The starting design was a 120-residue nanobody modelled against human SET domain-containing protein 9 (SETD9), where it sat across a helical stretch and the loop that follows. All structures and binding outcomes described here were computed, not measured in a laboratory.

Target sequence: MPGRLLRGLWQRWRRYKYRFVPWIALNLSHNPRTLRYVPEESKDKVISDEDVLGTLLKVFQALFLNDFNKQSEILSMLPESVKSKYQDLLAVEHQGVKLLENRHQQQSTFKPEEILYKTLGFSVAQATSSLISAGKGVFVTKGLVPKGAVVSMYPGTVYQKYEPIFFQSIGNPFIFRCLDGVLIDGNDKGISKVVYRSCNGRDRLGPLKMSDSTWLTSEIHNPLAVGQYVNNCSNDRAANVCYQEFDVPAVFPIELKQYLPNIAYSYDKQSPLRCVVLVALRDINQGEELFSNYYTIVS

Starting nanobody: QVQLQESGGGLVQPGGSLRLSCAASGFRFSYKSMMWVRQAPEKGLEWVSAISSEGGDTYYKDSVKGRFTVSRDNAKNTLYLQMNSLKPEDAAQYYCAKYYYDYEWGFDYRGQGTQVTVSS

Modelled complex:
């Protein structure tokens, strides 16, 4: 019955309906793969959760040490074993850095993108997309990204399948739907911004922040947290990254939670926090724009 | 409308004890982490203690660890600070506080405060 023209109109309609209907109403579908193409023989995960976690901990620890003077109040709140870990790491870093950065004492910090480069061998940033009318995109600005590397994170407020995502979801092109129906609202403007900041304030414990809110600003502290601006692939632009979901384990270091660009909408905390990383499908050269093999919810 | 009202301050001798209370209304108290902050004369606001929404996690500034205990009664919408072994440097206006947003430069909401004075 439907030809290529009717199928095209149906796909256009499927995109437009999210402009007018809250995501909670559409997310009640029992088909967990309705919004995501997964090739029949593909695996949902390219690298292990252990590798994802290890990469995030490595980057977040480096970011924490880079801003150590500001982190001293946080360290005073933590168990002595954690304090001594960072004191030991600082002693090793000072021995290595002392030979190369004798002026470090005057400024005390590097920019987050420099820390990312020193830690992973590459850096990424948002900039005007190479696609006409796409607005922003994400580029490899320095170094080479090896296949299987974690290159970015999808920021935003995390909603469980049944949670009330209402007005913030209407006409919102930054809704990421996980395979099990968990939603991440990566919109850095409007109601979405307010909701994220309210949730972060809800959970803040004095100087301890339970998530990163700087992805909502012009000066981000977690340089990975730009994934909401990665554009979809097309016939002219093959995908070079994929999205990979993981749950933050209960043992995640509390002092490093300030770099997680995600926070749960629900207070009850019964489910682990869902995060989404972007993983390189091949080596990605400096200057390349990132493109995902995953359609956005609203375009 | 968020309202926070502190009480229980007063004058004590060094080594004495006080118990501060904070009555909260206008928000879902049991859903929010809460904190105590203080301000001594000619000093900025200083974080003292924080407690998670369910009360299971508590944190203290080093200078008050072992002497102060934060607690909450979510059924009564009340935050507490038990202050033992008080020192002259603890004298300050004490406020209970929460963030409305994760604003870095201060607290969005606090009460009028309660004065703690430690005679020397």
């Amino acid at each position: 019955m439907p030809g290529r023209l009717l199928r095209g109109l149906w796909q256009r309609w499927r995109r437009y309906k999210y402009r007018f209907v809250p995501w909670i109403a559409l997310n009640l579908s029992h088909n967990p793969r309705t919004l995501r193409y997964v090739p029949e023989e593909s695996k949902d995960k390219v690298i292990s959760d252990e590798d994802v976690l290890g990469t995030l901990l490595k980057v977040f620890q480096a970011l924490f040490l880079n801003d150590f003077n500001k982190q001293s109040e946080i360290l005073s709140m933590l168990p002595e074993s954690v304090k001594s870990k960072y004191q030991d790491l600082l002693a090793v870093e000072h021995q290595g850095v002392k030979l190369l950065e004798n002026r470090h004492q005057q400024q005390s910090t590097f920019k987050p993108e420099e820390i990312l480069y020193k830690t992973l061998g590459f850096s990424v940033a948002q900039a005007t997309s190479s696609l006409i009318s796409a607005g922003k995109g994400v580029f490899v600005t320095k170094g080479l990204v090896p296949k299987g590397a974690v290159v970015s994170m999808y920021p935003g407020t995390v909603y469980q399948k049944y949670e009330p995502i209402f007005f913030q979801s209407i006409g919102n092109p930054f809704i990421f739907r996980c395979l099990d129906g968990v939603l991440i609202d990566g919109n850095d403007k409007g109601i979405s911004k307010v909701v994220y900041r309210s949730c972060n304030g809800r959970d803040r414990l004095g100087p301890l922040k339970m998530s990163d809110s700087t992805w909502l600003t012009s000066e981000i502290h977690n340089p990975l947290a730009v994934g909401q601006y990665v554009n979809n692939c097309s016939n002219d632009r093959a995908a070079n990254v994929c999205y990979q979901e993981f749950d933050v384990p209960a043992v995640f270091p509390i002092e490093l939670k300030q770099y997680l660009p995600n926070i749960a909408y629900s207070y009850d905390k019964q489910s682990p926090l869902r995060c989404v990383v972007l993983v390189a499908l091949r080596d990605i050269n400096q200057g390349e724009e990132l493109f995902s093999n995953y359609y956005t919810i609203v375009s | 409308q968020v309202q926070l009202q502190e009480s229980g301050g007063g004058l004590v001798q060094p080594g004495g004890s006080l118990r501060l209370s904070c009555a909260a209304s206008g928000f879902r108290f049991s859903y929010k982490s809460m904190m105590w902050v203080r301000q001594a004369p000619e000093k900025g606001l200083e974080w003292v203690s924080a407690i998670s929404s369910e009360g299971g996690d508590t944190y203290y500034k080093d200078s008050v660890k072992g002497r102060f205990t934060v607690s909450r009664d979510n059924a009564k919408n009340t935050l507490y600070l038990q202050m033992n072994s008080l020192k002259p440097e603890d004298a300050a206006q004490y406020y209970c506080a929460k963030y409305y947003y994760d604003y870095e430069w201060g607290f969005d909401y606090r009460g009028q405060g309660t004065q703690v004075t430690v005679s020397s």

Residues are numbered sequentially along each chain, not by an antibody scheme. In CDR3, Tyr101 lay against target Val194, Arg197 and Ser198, Asp102 hydrogen-bonded to target Arg197, Asn200 and Ser213, and Glu104 paired with target Lys209. Ser33 in CDR1 joined its backbone to that of target Arg202, while CDR2 covered target Leu205. The framework also took part, with Trp47 against target Met77, Gly206 and Pro207.

The first candidate, Ser52Val with Tyr103Asp, left the predicted hold on the target about as it was. In CDR2, valine rested against target Leu205, which serine had only grazed. In CDR3, aspartate exchanged the tyrosine's faint contact with target Arg197 and Arg204 for a backbone hydrogen bond to Arg204. Binder Tyr59 lost contact with target Leu208, perhaps offsetting these gains. Neither mutation was kept.

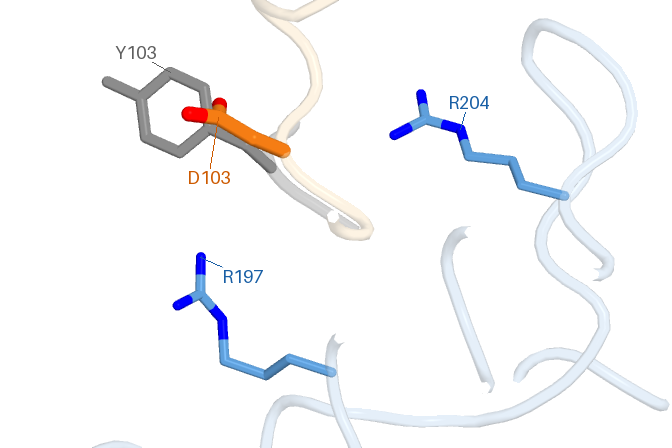
Tyr103Asp is shown with the old side chain in gray, the new one in orange, and target Arg197 and Arg204 in blue. The close-ups each come from a single predicted structure, whose polar contacts are dashed; the text counts only contacts that most of the models share.

Following Ser52Met, the nanobody was predicted to bind far more weakly than the starting design. Serine had sat at the edge of target Leu205, whereas the methionine candidate could not be placed reliably. A long side chain may have been hard to accommodate there, but no dependable contacts were available to show it.

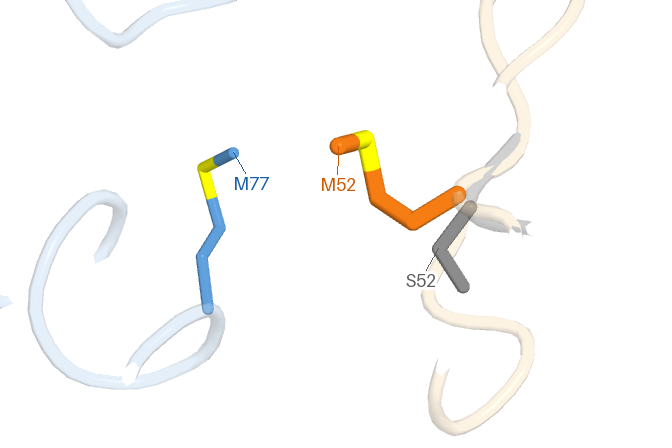
Ser52Met is shown near target Met77, with the old binder laid onto the new pose.

Modelling suggested that, upon Ser52Leu and Tyr101Gln, the nanobody lost a great deal of affinity. No trustworthy binding arrangement emerged. Leucine added bulk beside target Leu205, and glutamine removed the ring that had covered target Val194, Arg197 and Ser198. Either could have been responsible, and the starting design remained the best so far.

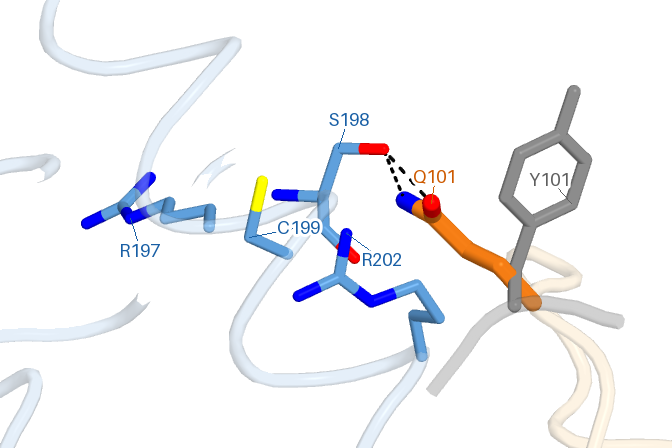
Tyr101Gln is shown with target Arg197, Ser198, Cys199 and Arg202, the old binder superimposed on the new pose.

Under Ser52Thr and Tyr103Glu, the computed affinity moved upward. Threonine, just one methyl group larger than serine, settled against target Leu205. Glutamate formed a salt bridge with target Arg197 and a backbone hydrogen bond to Arg204, residues the tyrosine had hardly reached. Binder Asp102 also met target Lys209. The earlier aspartate had made no such bridge, so glutamate's extra length plausibly mattered, although neither mutation was tested alone. Both were carried forward.

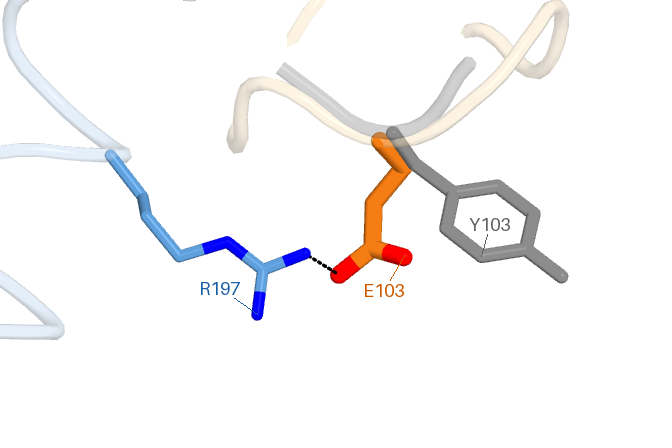
Tyr103Glu is shown beside target Arg197.

Next came Tyr100Asn, which was predicted to hurt binding severely. This CDR3 tyrosine had only brushed target Ser198, yet with asparagine the complex had no dependable geometry. The direct contacts did not explain the loss. The ring may have supported the shape of CDR3, and it was retained.

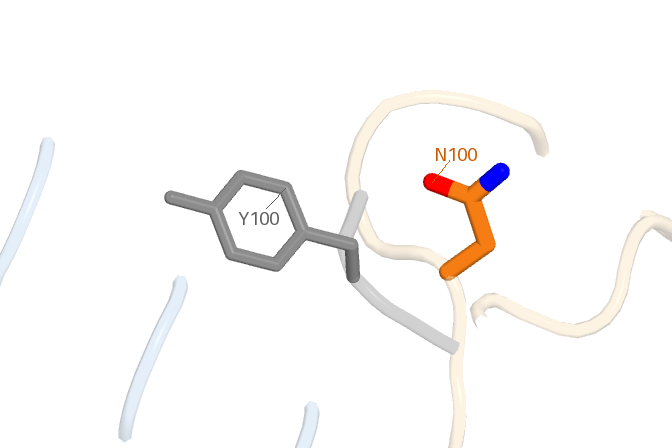
Tyr100Asn is shown with the old binder laid onto the new pose and no target residue near enough to draw.

Ser33Val gave a far worse binder in the prediction. In the best design so far, this CDR1 serine bonded to the backbone of target Arg202 through both its own backbone and its hydroxyl. With valine, the nanobody's placement became uncertain. A branched side chain without a hydroxyl probably suited such a close approach poorly, and serine stayed.

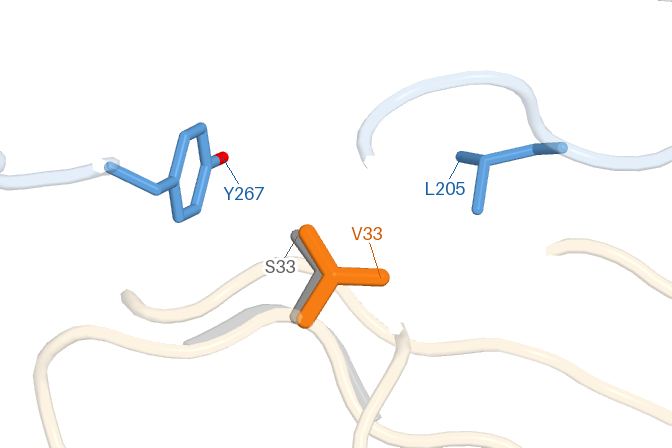
Ser33Val is shown with target Leu205 and Tyr267, the old binder overlaid on the new pose.

Thr52Phe left the modelled hold far looser than that of the best design so far. Threonine had fitted against target Leu205, but the phenylalanine candidate found no convincing position. As with methionine, a larger hydrophobic group seemed a poor substitute for a compact one, even beside a leucine. Threonine was kept.

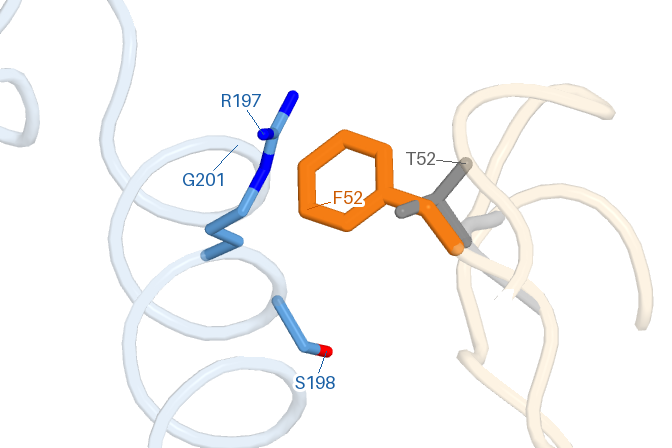
Thr52Phe is shown with target Arg197, Ser198 and Gly201, the old binder laid onto the new pose.

Following Tyr99His, the nanobody was expected to bind about as strongly as before. Histidine lay against target Gly201 and Arg204 just as tyrosine had, suggesting that either flat ring could serve at this CDR3 position. Binder Glu54 gained contacts with target Tyr267 and Lys269, and binder Ser33 with target Leu205. In exchange, Ser33 lost its side-chain bond to target Arg202, and binder Asp102 left target Lys209. The mutation was not adopted.

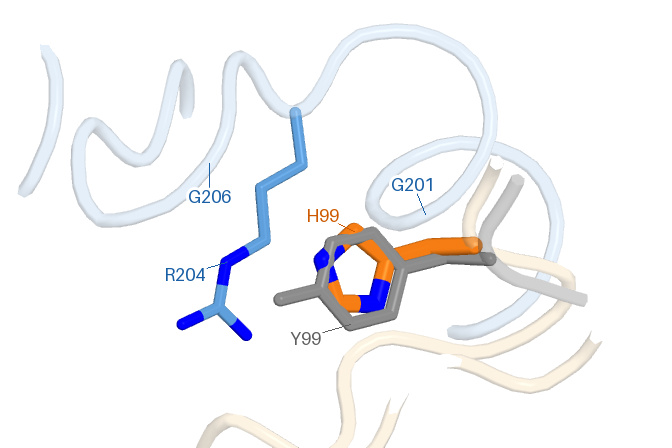
Tyr99His is shown with target Gly201, Arg204 and Gly206.

Modelling suggested that, upon Lys32Tyr, the nanobody gained affinity. Both side chains lay against target Arg202 from CDR1, so no new contact explained the gain. Indeed, binder Ser33 lost its side-chain bond to that arginine's backbone, and binder Asp102 its contact with target Lys209. A reasonable inference was that tyrosine removed a positive charge from beside the arginine and offered it an aromatic face. This candidate became the best design so far.

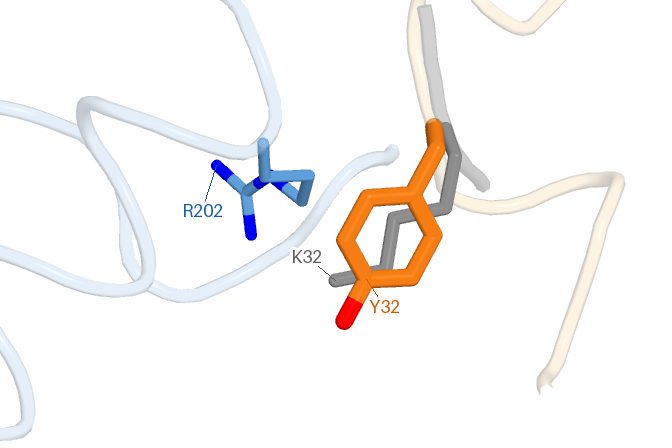
Lys32Tyr is shown beside target Arg202.

Under Ser33Gln, the predicted affinity fell steeply. Serine had held its backbone bond to target Arg202 and rested against Asp203, while the glutamine candidate could not be docked with confidence. Both a polar and a nonpolar replacement had now fared badly, which pointed to small size as the likely requirement. The mutation was dropped.

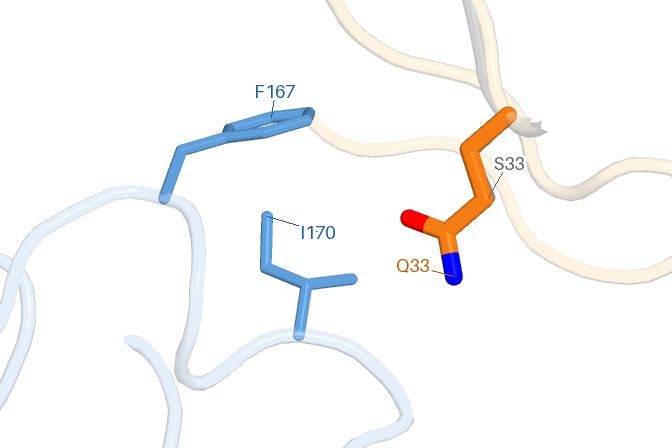
Ser33Gln is shown with target Phe167 and Ile170, the old binder superimposed on the new pose.

The next candidate carried Met35Asn, which was computed to help binding greatly. Methionine, at the end of CDR1, had simply leaned on target Gly206, whereas asparagine hydrogen-bonded to its backbone. Binder Tyr99 also came against Gly206 and bonded to it, and binder Ser33 gained a bond to the backbone of target Asp203. Glycine leaves its backbone accessible, so a short amide probably suited this loop and let neighbouring residues engage it. The mutation was carried forward.

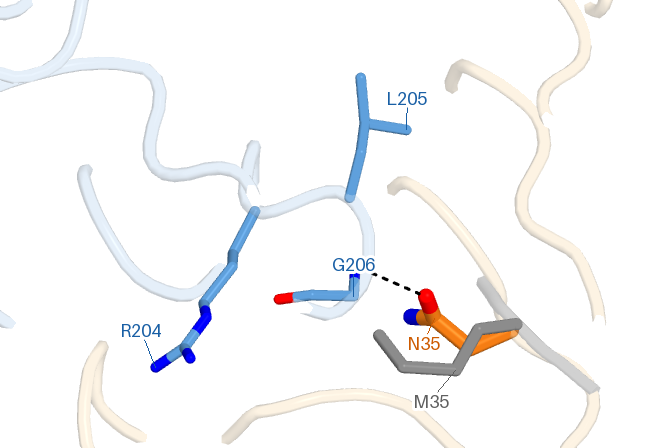
Met35Asn is shown with target Arg204, Leu205 and Gly206.

Tyr31Asp with Ala50Val gave a worse predicted binder. The CDR1 tyrosine had rested on target Tyr267, but aspartate only skimmed target Arg202 and Asp203. In CDR2, valine touched target Leu205 as alanine had, while binder Thr52 lost that contact and binder Ser33 lost its hold on target Asp203. Gains elsewhere, including a salt bridge from binder Glu54 to target Lys269, did not compensate. The missing ring, crowding around the leucine, or both may have been responsible, and neither mutation was kept.

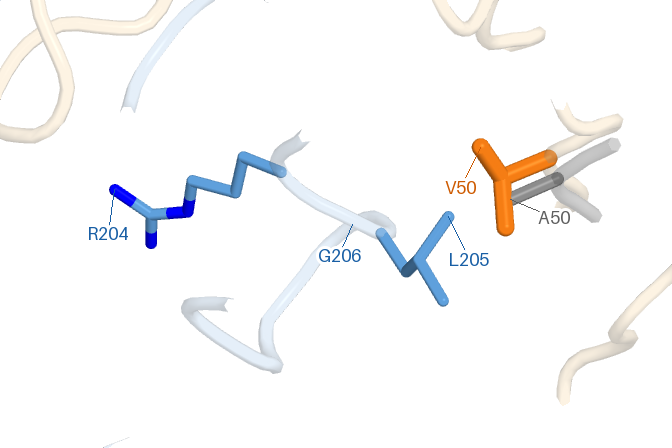
Ala50Val is shown with target Arg204, Leu205 and Gly206.

Tyr99Thr loosened the predicted hold on the target. Tyrosine had spanned target Gly201, Arg204 and Gly206 and bonded to the Gly206 backbone, but threonine reached only Gly201. Binder Tyr100 picked up target Gly206 and Pro207, binder Tyr101 traded target Arg197 for Glu73, and hydrogen bonds to target Asn200 and Asp203 disappeared. Together with the histidine result, this suggested that the position needed the reach of a ring. Tyrosine stayed.

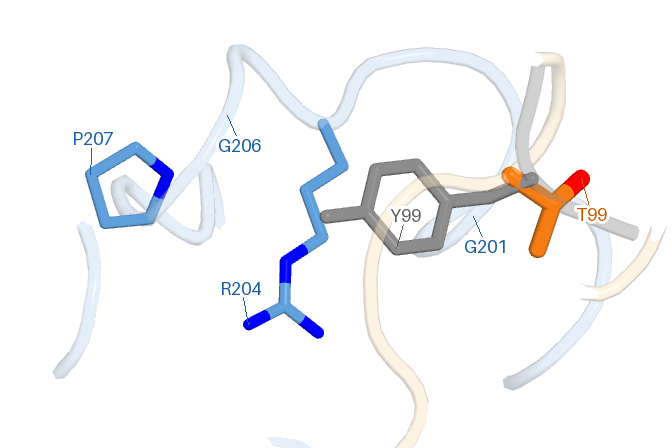
Tyr99Thr is shown with target Gly201, Arg204, Gly206 and Pro207.

Following Thr52Phe, now made in the design carrying Tyr32 and Asn35, predicted binding was probably weaker. This time the ring could be placed, keeping threonine's contact with target Leu205 and adding Lys269. Binder Glu103 gained a salt bridge with target Arg204 and contact with Lys209, but binder Asp102 let go of target Asn200. The bulk may have been accommodated at the cost of shifting CDR3, though the contacts did not settle this. The mutation was not kept.

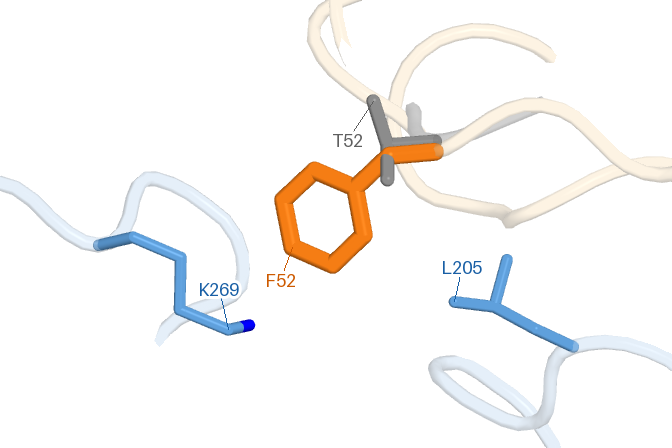
Thr52Phe is shown with target Leu205 and Lys269.

The best design overall combined Lys32Tyr, Met35Asn, Ser52Thr and Tyr103Glu. It was predicted to bind far better than the starting design, with a confidently modelled interface.

Final nanobody: QVQLQESGGGLVQPGGSLRLSCAASGFRFSYYSMNWVRQAPEKGLEWVSAITSEGGDTYYKDSVKGRFTVSRDNAKNTLYLQMNSLKPEDAAQYYCAKYYYDEEWGFDYRGQGTQVTVSS

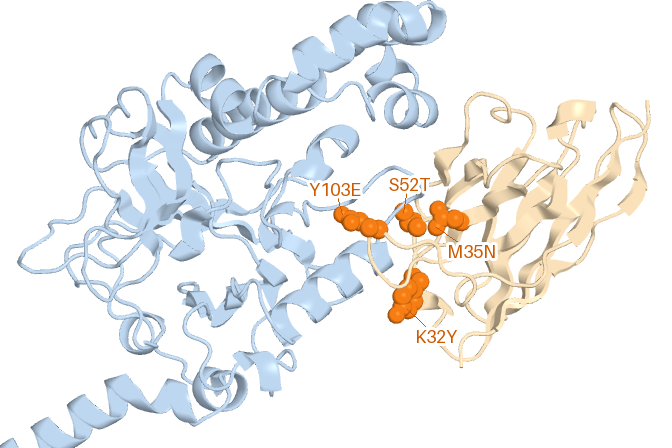
The final complex is shown with the target in pale blue, the binder in pale orange, and the side chains that differ from the start as orange spheres.

Taken together, the predictions favored a binder that followed the target backbone from Arg202 to Gly206 with small polar residues, serine at binder position 33 and asparagine at 35. Aromatic side chains surrounded them: binder Tyr31 on target Tyr267, Tyr32 on target Arg202, a ring at 99 across target Gly201 and Arg204, and Tyr101 on the target helix. Compact Ala50 and Thr52 in the binder suited target Leu205, while binder Trp47 and Tyr59, never varied, covered target Met77.

The predictions also favored an acidic CDR3 near target Arg197, although in the final model the salt bridge came from binder Asp102 and not Glu103. They disfavored enlarging binder position 33, putting bulk at 52, keeping lysine at 32, or giving up the ring at 99 or 100, even where that ring made little direct contact.